# A helical minibinder on the strands of a single-stranded DNA-binding protein

The surface covered by this binder consists mostly of β-strands, with a few adjoining loops, and displays tyrosines and valines among charged and polar side chains. It belongs to a single-stranded DNA-binding protein from Prevotellaceae.

Target sequence: MNKVMLIGNVGKEPDVRYYDADQCVAKVTLATTERGYVLKNGTKVPDRTDWHSLVFYRQLAKIVEQYVHKGDKLYVEGRLRYNTYDDQQGRRHYVTEIQVENLELLTPKPKPAAEESKATKPASPKQGIDEELPF

The starting binder, of 82 residues: GLQEMVDDMFDLFFMLDQHFDEYGPGPSAEARSILNFAHNKIAPEDPEYARRLRSAIDRGEFAAARDVVLAFAREYARRANQ

Predicted starting complex, target first:
């Protein structure tokens, strides 16, 4: 089994690139922080922040483009993907990304009173919002 | 599987496109390494696309090489959906 589940905050605006008129790939840097604490003996355990590279394909990429912004809190499920390549000097380069399979937007969105910012409607172009509950 | 190959190729396209935005589409060691990696992934699957890609790399036409990677990815994306 290859499964990753993370909750964290978006580190910078998503990088979205189109490869067709209506098809894109999105990449997001997600921060997860484990809070530090102090042990009874006075030892301080510092905060630990890890940075994760997320990649979104197909419909999830469109949701990211429309609704995901720097600072937003996300729940993601996906799988680890490992790519390696050798450069001309024979050095091996490692690229580790999380291919996201499920996304839930945890940052409260503005109420869609009569007015939602047009195309940035919630990630529920179809019930994307309802996905956030089961996941 | 086939979808994973396609996703890998779109990811490599993304990396090339990002690199070109920062440094331009001219030959560079990093762009060449990414293109060579793409070639090595394509060659077992489609020798014709691999030949086209190799030719563009060898001519130093890295924007054209990126477009070959994209063309391969789009063609095989259609096959994966059938």
């Amino acid at each position: 089994m290859n499964k990753v589940m993370l909750i964290g905050n978006v580190g910078k605006e998503p990088d979205v690139r189109y490869y067709d008129a209506d098809q894109c790939v999105a990449k997001v840097t997600l921060a997860t922080t484990e809070r530090g604490y102090v042990l009874k003996n006075g030892t301080k355990v510092p905060d630990r922040t890890d940075w994760h590279s997320l990649v979104f394909y197909r419909q999830l990429a469109k949701i990211v483009e429309q609704y995901v912004h720097k600072g937003d809190k996300l729940y993601v499920e996906g799988r680890l993907r490992y790519n390696t390549y050798d450069d001309q000097q024979g050095r091996r380069h490692y690229v580790t990304e999380i291919q996201v399979e499920n996304l839930e937007l945890l940052t409260p969105k503005p109420k869609p009173a009569a007015e939602e910012s047009k195309a940035t409607k919630p990630a529920s172009p179809k019930q994307g919002i309802d996905e956030e509950l089961p996941f | 599987g086939l979808q994973e190959m396609v996703d890998d190729m779109f990811d490599l396209f993304f990396m090339l496109d990002q690199h070109f935005d920062e440094y331009g589409p001219g030959p560079s060691a990093e762009a060449r390494s990414i293109l060579n990696f793409a070639h090595n992934k394509i060659a077992p699957e489609d020798p014709e696309y691999a030949r086209r890609l190799r030719s563009a790399i060898d001519r130093g036409e890295f924007a054209a090489a990126r477009d070959v990677v994209l063309a391969f990815a789009r063609e095989y994306a259609r096959r994966a959906n059938q």

All structures and binding effects described here are computed predictions, not experimental observations. Each step mutates the working design, the best variant so far, and is judged against it.

## Step 1: D7H, D8S and D17L

In the binder's first helix, Asp7 lies against target Tyr57, with a backbone hydrogen bond, and pairs with target Arg58. Binder Asp8 and Asp17 form salt bridges to target Arg81 and Arg17, respectively. Replacing all three is expected to hurt. The variant cannot be placed reliably on the target; lost charge pairing is a plausible cause.

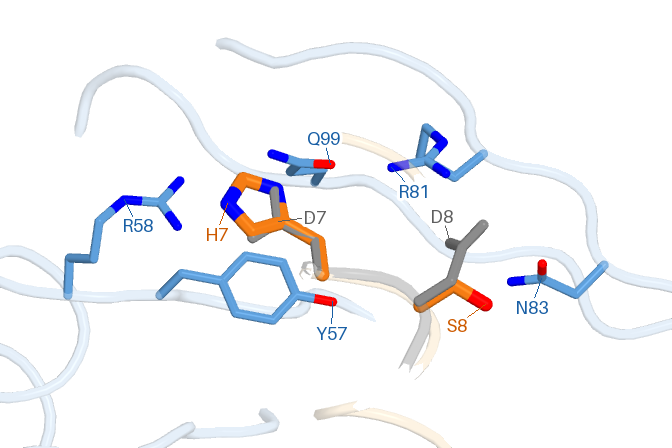
D7H and D8S are overlaid on the earlier pose near target Tyr57, Arg58 and Arg81, with old side chains gray, new ones orange and target residues blue. Here and below, any dashes link polar atoms that lie close in one sampled model; only those that persist from model to model count as bonds in the text.

## Step 2: E4Q, D17Q and D21E

Binder Glu4 rests on target Arg81, while Asp17 and Asp21 both pair with target Arg17. These mutations are expected to hurt, and they leave the binding geometry uncertain. Removing two negative charges and displacing another may suit the arginines poorly.

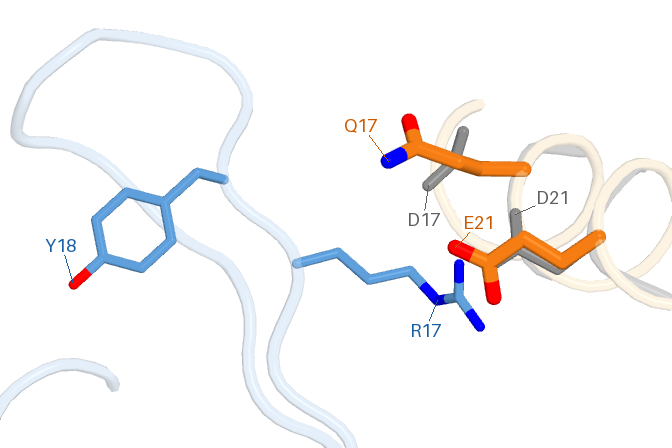
D21E and D17Q are overlaid on the earlier pose beside target Arg17 and Tyr18.

## Step 3: Q3S, D7L and Q18D

Binder Gln3 grazes target Arg58, Asp7 engages target Tyr57 and Arg58, and Gln18 hydrogen-bonds to target Asp15. The combination is expected to hurt. With no dependable structure, a lost salt bridge and repulsion from Asp15 are only candidate explanations.

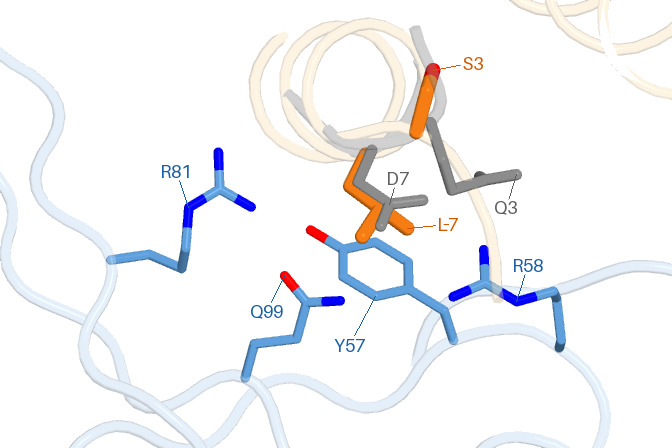
D7L and Q3S are overlaid on the earlier pose near target Tyr57 and Arg58.

## Step 4: D8E

Binder Asp8, paired with target Arg81, gains a methylene group. Although the charge is conserved, the mutation is expected to hurt. The modelled complex is unreliable, but the result suggests that reach matters here.

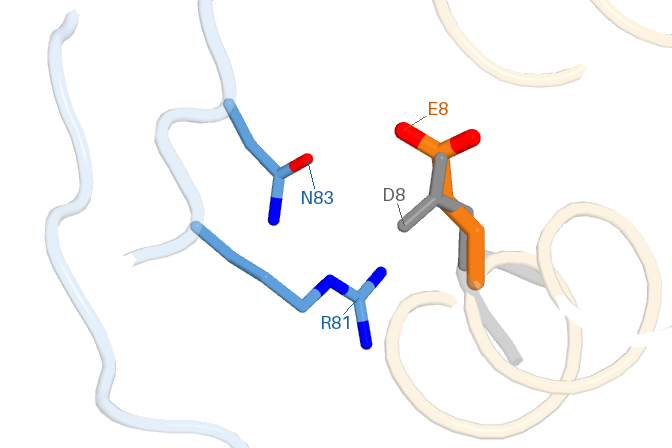
D8E is shown with target Arg81 and Asn83.

## Step 5: D17N

Binder Asp17, which lies along target Arg17 in a salt bridge, becomes a neutral amide. This is expected to hurt, and the binder's placement becomes doubtful. Because the shape hardly changes, the lost charge is the likely cause.

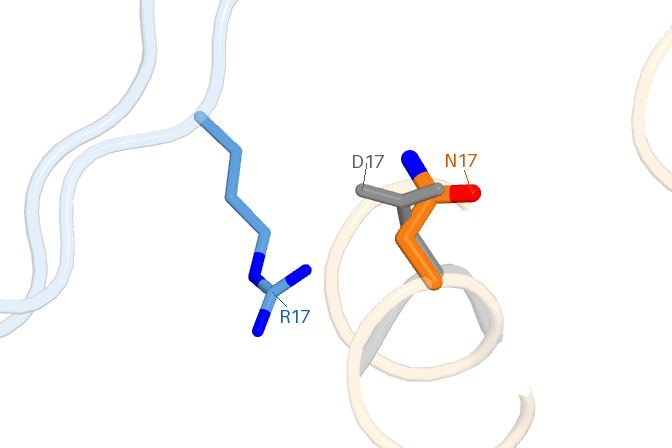
D17N is overlaid on the earlier pose beside target Arg17.

## Step 6: F14Y

Binder Phe14 sits among target Asp15, Arg17, Val25 and Lys27. Adding a hydroxyl is expected to hurt. No trustworthy arrangement emerges; perhaps the site lacks room for a polar ring tip.

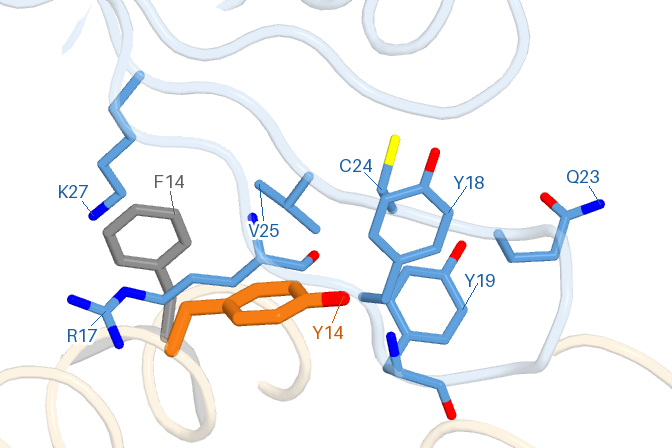
F14Y is overlaid on the earlier pose among target Arg17, Tyr19, Val25 and Lys27.

## Step 7: F14D

The same binder ring gives way to a small acid, a change expected to hurt. The new contacts are uncertain, but aspartate probably covers little of target Val25 and could repel Asp15.

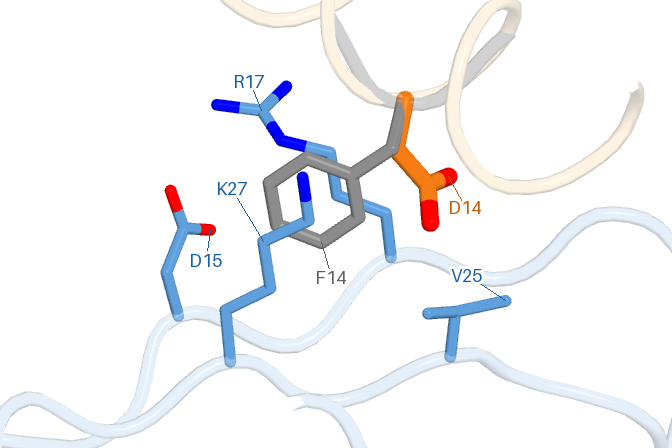
F14D is overlaid on the earlier pose among target Asp15, Arg17, Val25 and Lys27.

## Step 8: F10M

Binder Phe10 leans on target Tyr19. Methionine is expected neither to help nor to hurt, and is not kept. It reaches target Tyr19 and Val25, while binder Arg74 loses its salt bridge to target Asp20. A flexible nonpolar chain apparently can stand in for this ring.

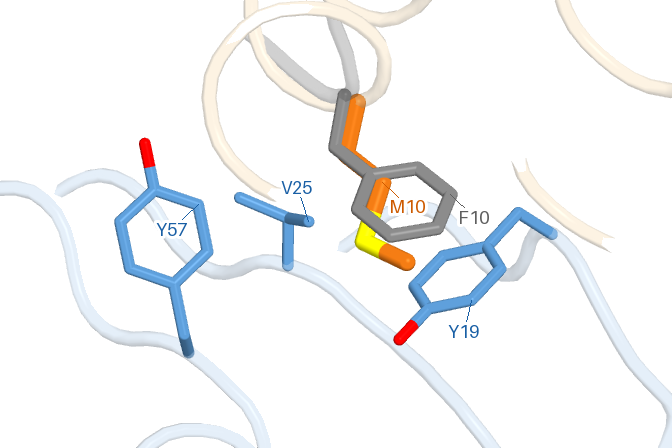
F10M is shown with target Tyr19, Val25 and Tyr57.

## Step 9: D8L

Leucine replaces binder Asp8, the partner of target Arg81. The exchange is expected to hurt, and no binding mode is well supported. Taken with D8E, it suggests a need for both negative charge and short length.

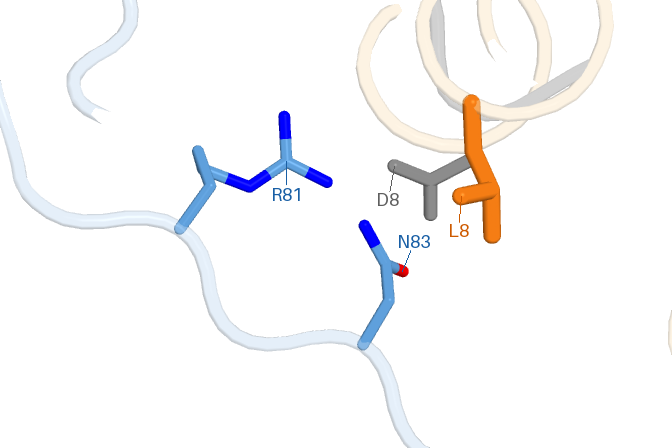
D8L is overlaid on the earlier pose near target Arg81 and Asn83.

## Step 10: F13L

Binder Phe13 only brushes target Tyr18 and Tyr19. Leucine is expected to help greatly and enters the working design. It nestles against Tyr19, and both it and binder Phe14 gain backbone hydrogen bonds with that residue. Binder Gln3 and Phe10 now meet target Arg58 and Gln23, respectively, although Asp7 loses its hydrogen bond and Asp17 its salt bridge. The smaller side chain probably lets the helix settle closer to the strand.

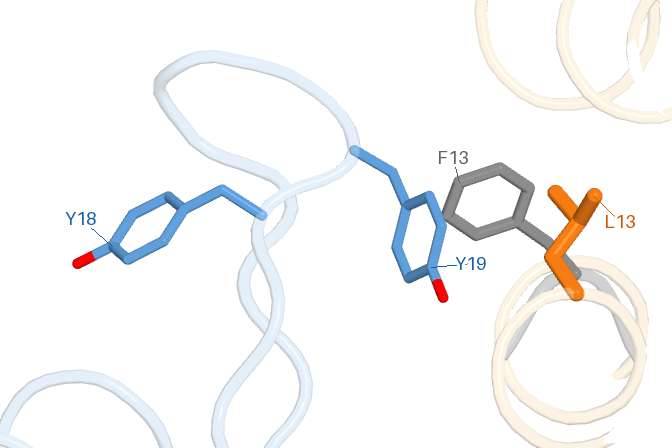
F13L is shown with target Tyr18 and Tyr19.

## Step 11: L13Y

Binder Leu13, seated on target Tyr19, becomes aromatic again. This is expected to hurt severely. Tyrosine merely skims target Tyr18, and the contact changes of step 10 are reversed, though binder Asp7 adds a hydrogen bond to target Gln99. Both rings seem too bulky here.

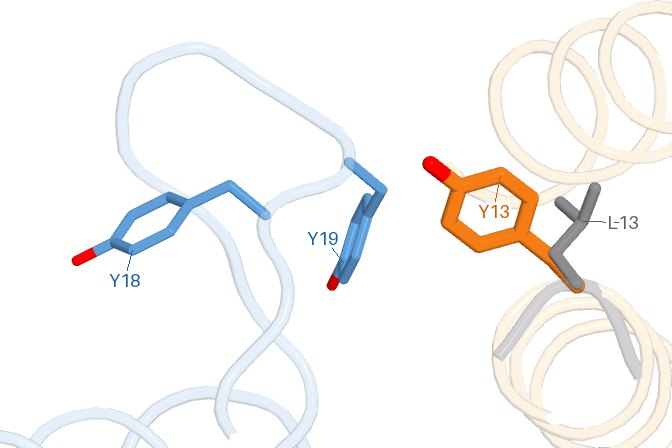
L13Y is shown with target Tyr18 and Tyr19.

## Step 12: F14L

Binder Phe14 covers target Asp15, Arg17, Val25 and Lys27. Here leucine is expected to hurt greatly. It retains most contacts, trading Asp15 for packing against target Tyr19, and other binder residues gain some, so the contacts do not explain so large a penalty. A flat ring may simply fill the site better.

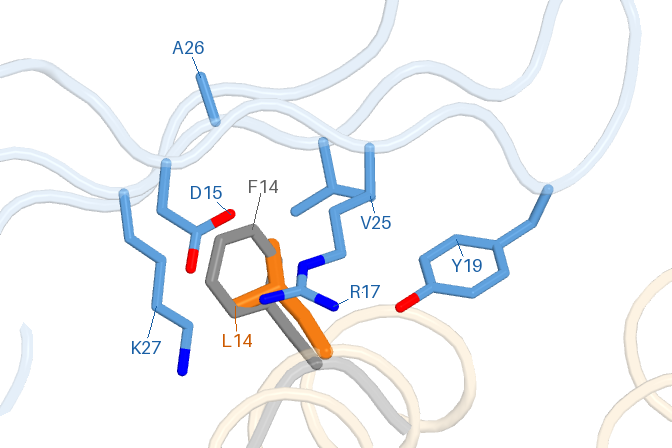
F14L is shown among target Asp15, Arg17, Tyr19, Val25 and Lys27.

## Step 13: E4Y

In the working design, Glu4 forms salt bridges with target Arg79 and Arg81. Tyrosine is expected to hurt. It touches both arginines and hydrogen-bonds to Arg79, which presumably cannot repay the lost charge attraction. Binder Gln3 also leaves target Arg58.

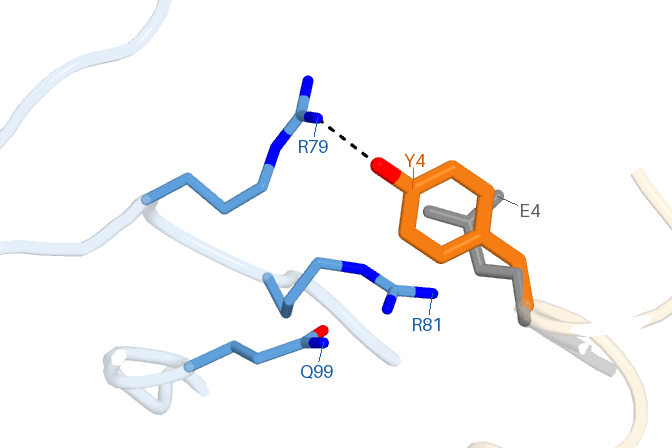
E4Y is shown with target Arg79, Arg81 and Gln99.

## Step 14: D11S

Binder Asp11 pairs with target Lys27 but lies near another acid, target Glu97. Serine is expected to make little difference and is set aside. It hydrogen-bonds to both, so relief from repulsion may just offset the lost salt bridge. Elsewhere, binder Asp7 regains a backbone hydrogen bond and Leu13 loses one.

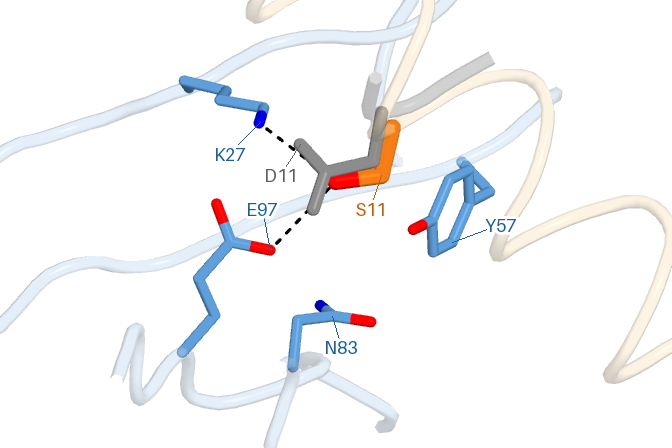
D11S is shown with target Lys27, Tyr57 and Glu97.

## Step 15: F37Y

On the binder's second helix, Phe37 contacts target Tyr85. No appreciable effect is expected from tyrosine, so phenylalanine stays. The new ring only grazes target Asn83 and Thr84, suggesting that the old contact contributes little.

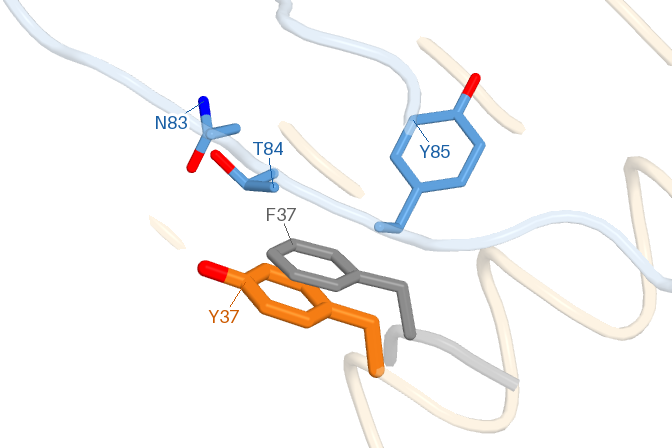
F37Y is shown with target Asn83, Thr84 and Tyr85.

## Step 16: D11N

Binder Asp11, beside target Lys27 and Glu97, now becomes an amide. The mutation is expected to help and is carried forward. Asparagine hydrogen-bonds to both residues and also rests against target Tyr57. Since serine removes the repulsion without a net gain, this extra packing may be what distinguishes asparagine.

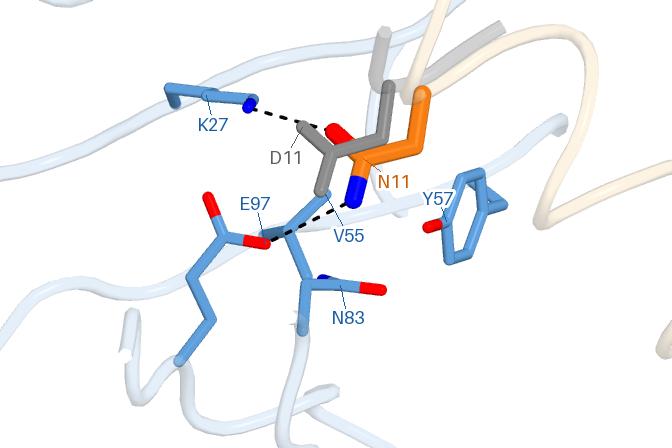
D11N is shown with target Lys27, Tyr57 and Glu97.

## Step 17: Q18E, S33G and F37L

Binder Gln18 hydrogen-bonds to target Asp15. Binder Ser33 touches target Tyr85 and bonds to the Asp86 backbone, while Phe37 now scarcely reaches target Asn83 and Thr84. Together the mutations are expected to help, and all join the working design.

Binder Leu37 fits against target Asn83 and Tyr85. Gly33 makes little contact, but its neighbours Glu30 and Ile34 gain a hydrogen bond and packing, respectively, with Tyr85. Better seating of the second helix may outweigh placing Glu18 near the like-charged Asp15, though no single mutation can be credited.

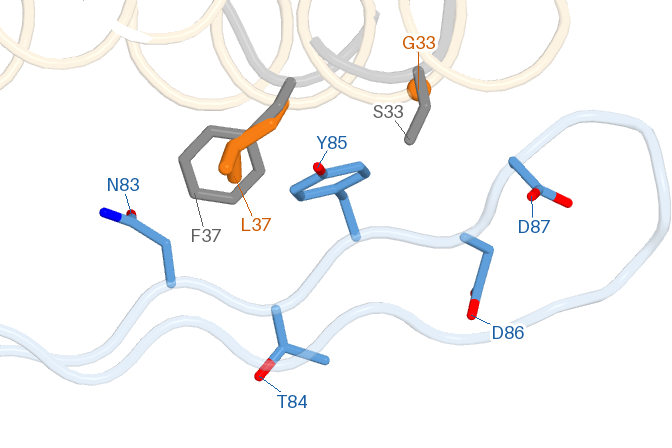
S33G and F37L are shown with target Asn83, Tyr85 and Asp86.

## Step 18: E30I

Binder Glu30 lies against target Tyr85 and hydrogen-bonds to it. Isoleucine is expected to leave binding about unchanged and is not adopted. It contacts target His93 instead, perhaps an even trade.

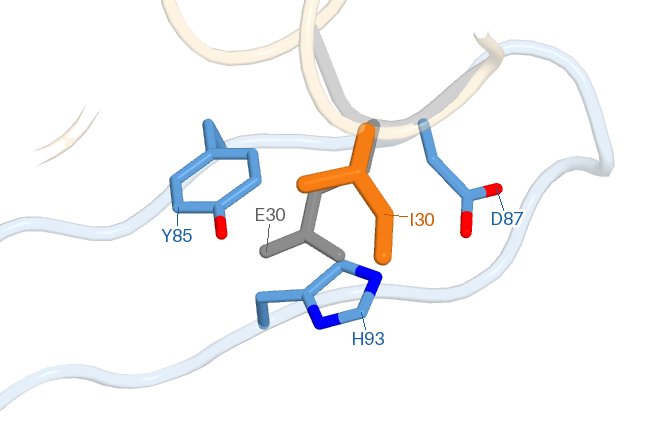
E30I is shown with target Tyr85, Asp87 and His93.

## The resulting design

The best design carries D11N, F13L, Q18E, S33G and F37L, which together are expected to help greatly relative to the start.

Final sequence: GLQEMVDDMFNLLFMLDEHFDEYGPGPSAEARGILNLAHNKIAPEDPEYARRLRSAIDRGEFAAARDVVLAFAREYARRANQ

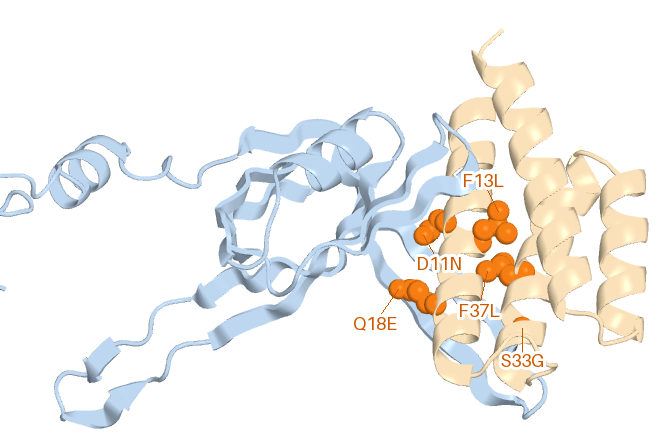
The whole final complex is shown with the target pale blue, the binder pale orange and side chains that differ from the start as orange spheres.

## What the target wants from a binder

The predictions favor a closely fitted nonpolar centre on the first helix: Leu13 against target Tyr19, Phe14 over target Val25 and its neighbours, and phenylalanine or methionine at position 10. Around it they favor acids at binder positions 4, 8 and, at least in the starting design, 17, where the target offers arginines. Binder Asp7 and Asp21 also pair with arginines, but neither is tested alone. Position 11, facing both target Lys27 and Glu97, does best with neutral asparagine. On the second helix, packing around target Tyr85 appears useful, although Gly33 and Leu37 are supported only jointly with Glu18.

The changes to avoid, on these predictions, are aromatic bulk at binder position 13, replacing Phe14 even with tyrosine or leucine, lengthening Asp8, and removing the charges that meet the target's arginines.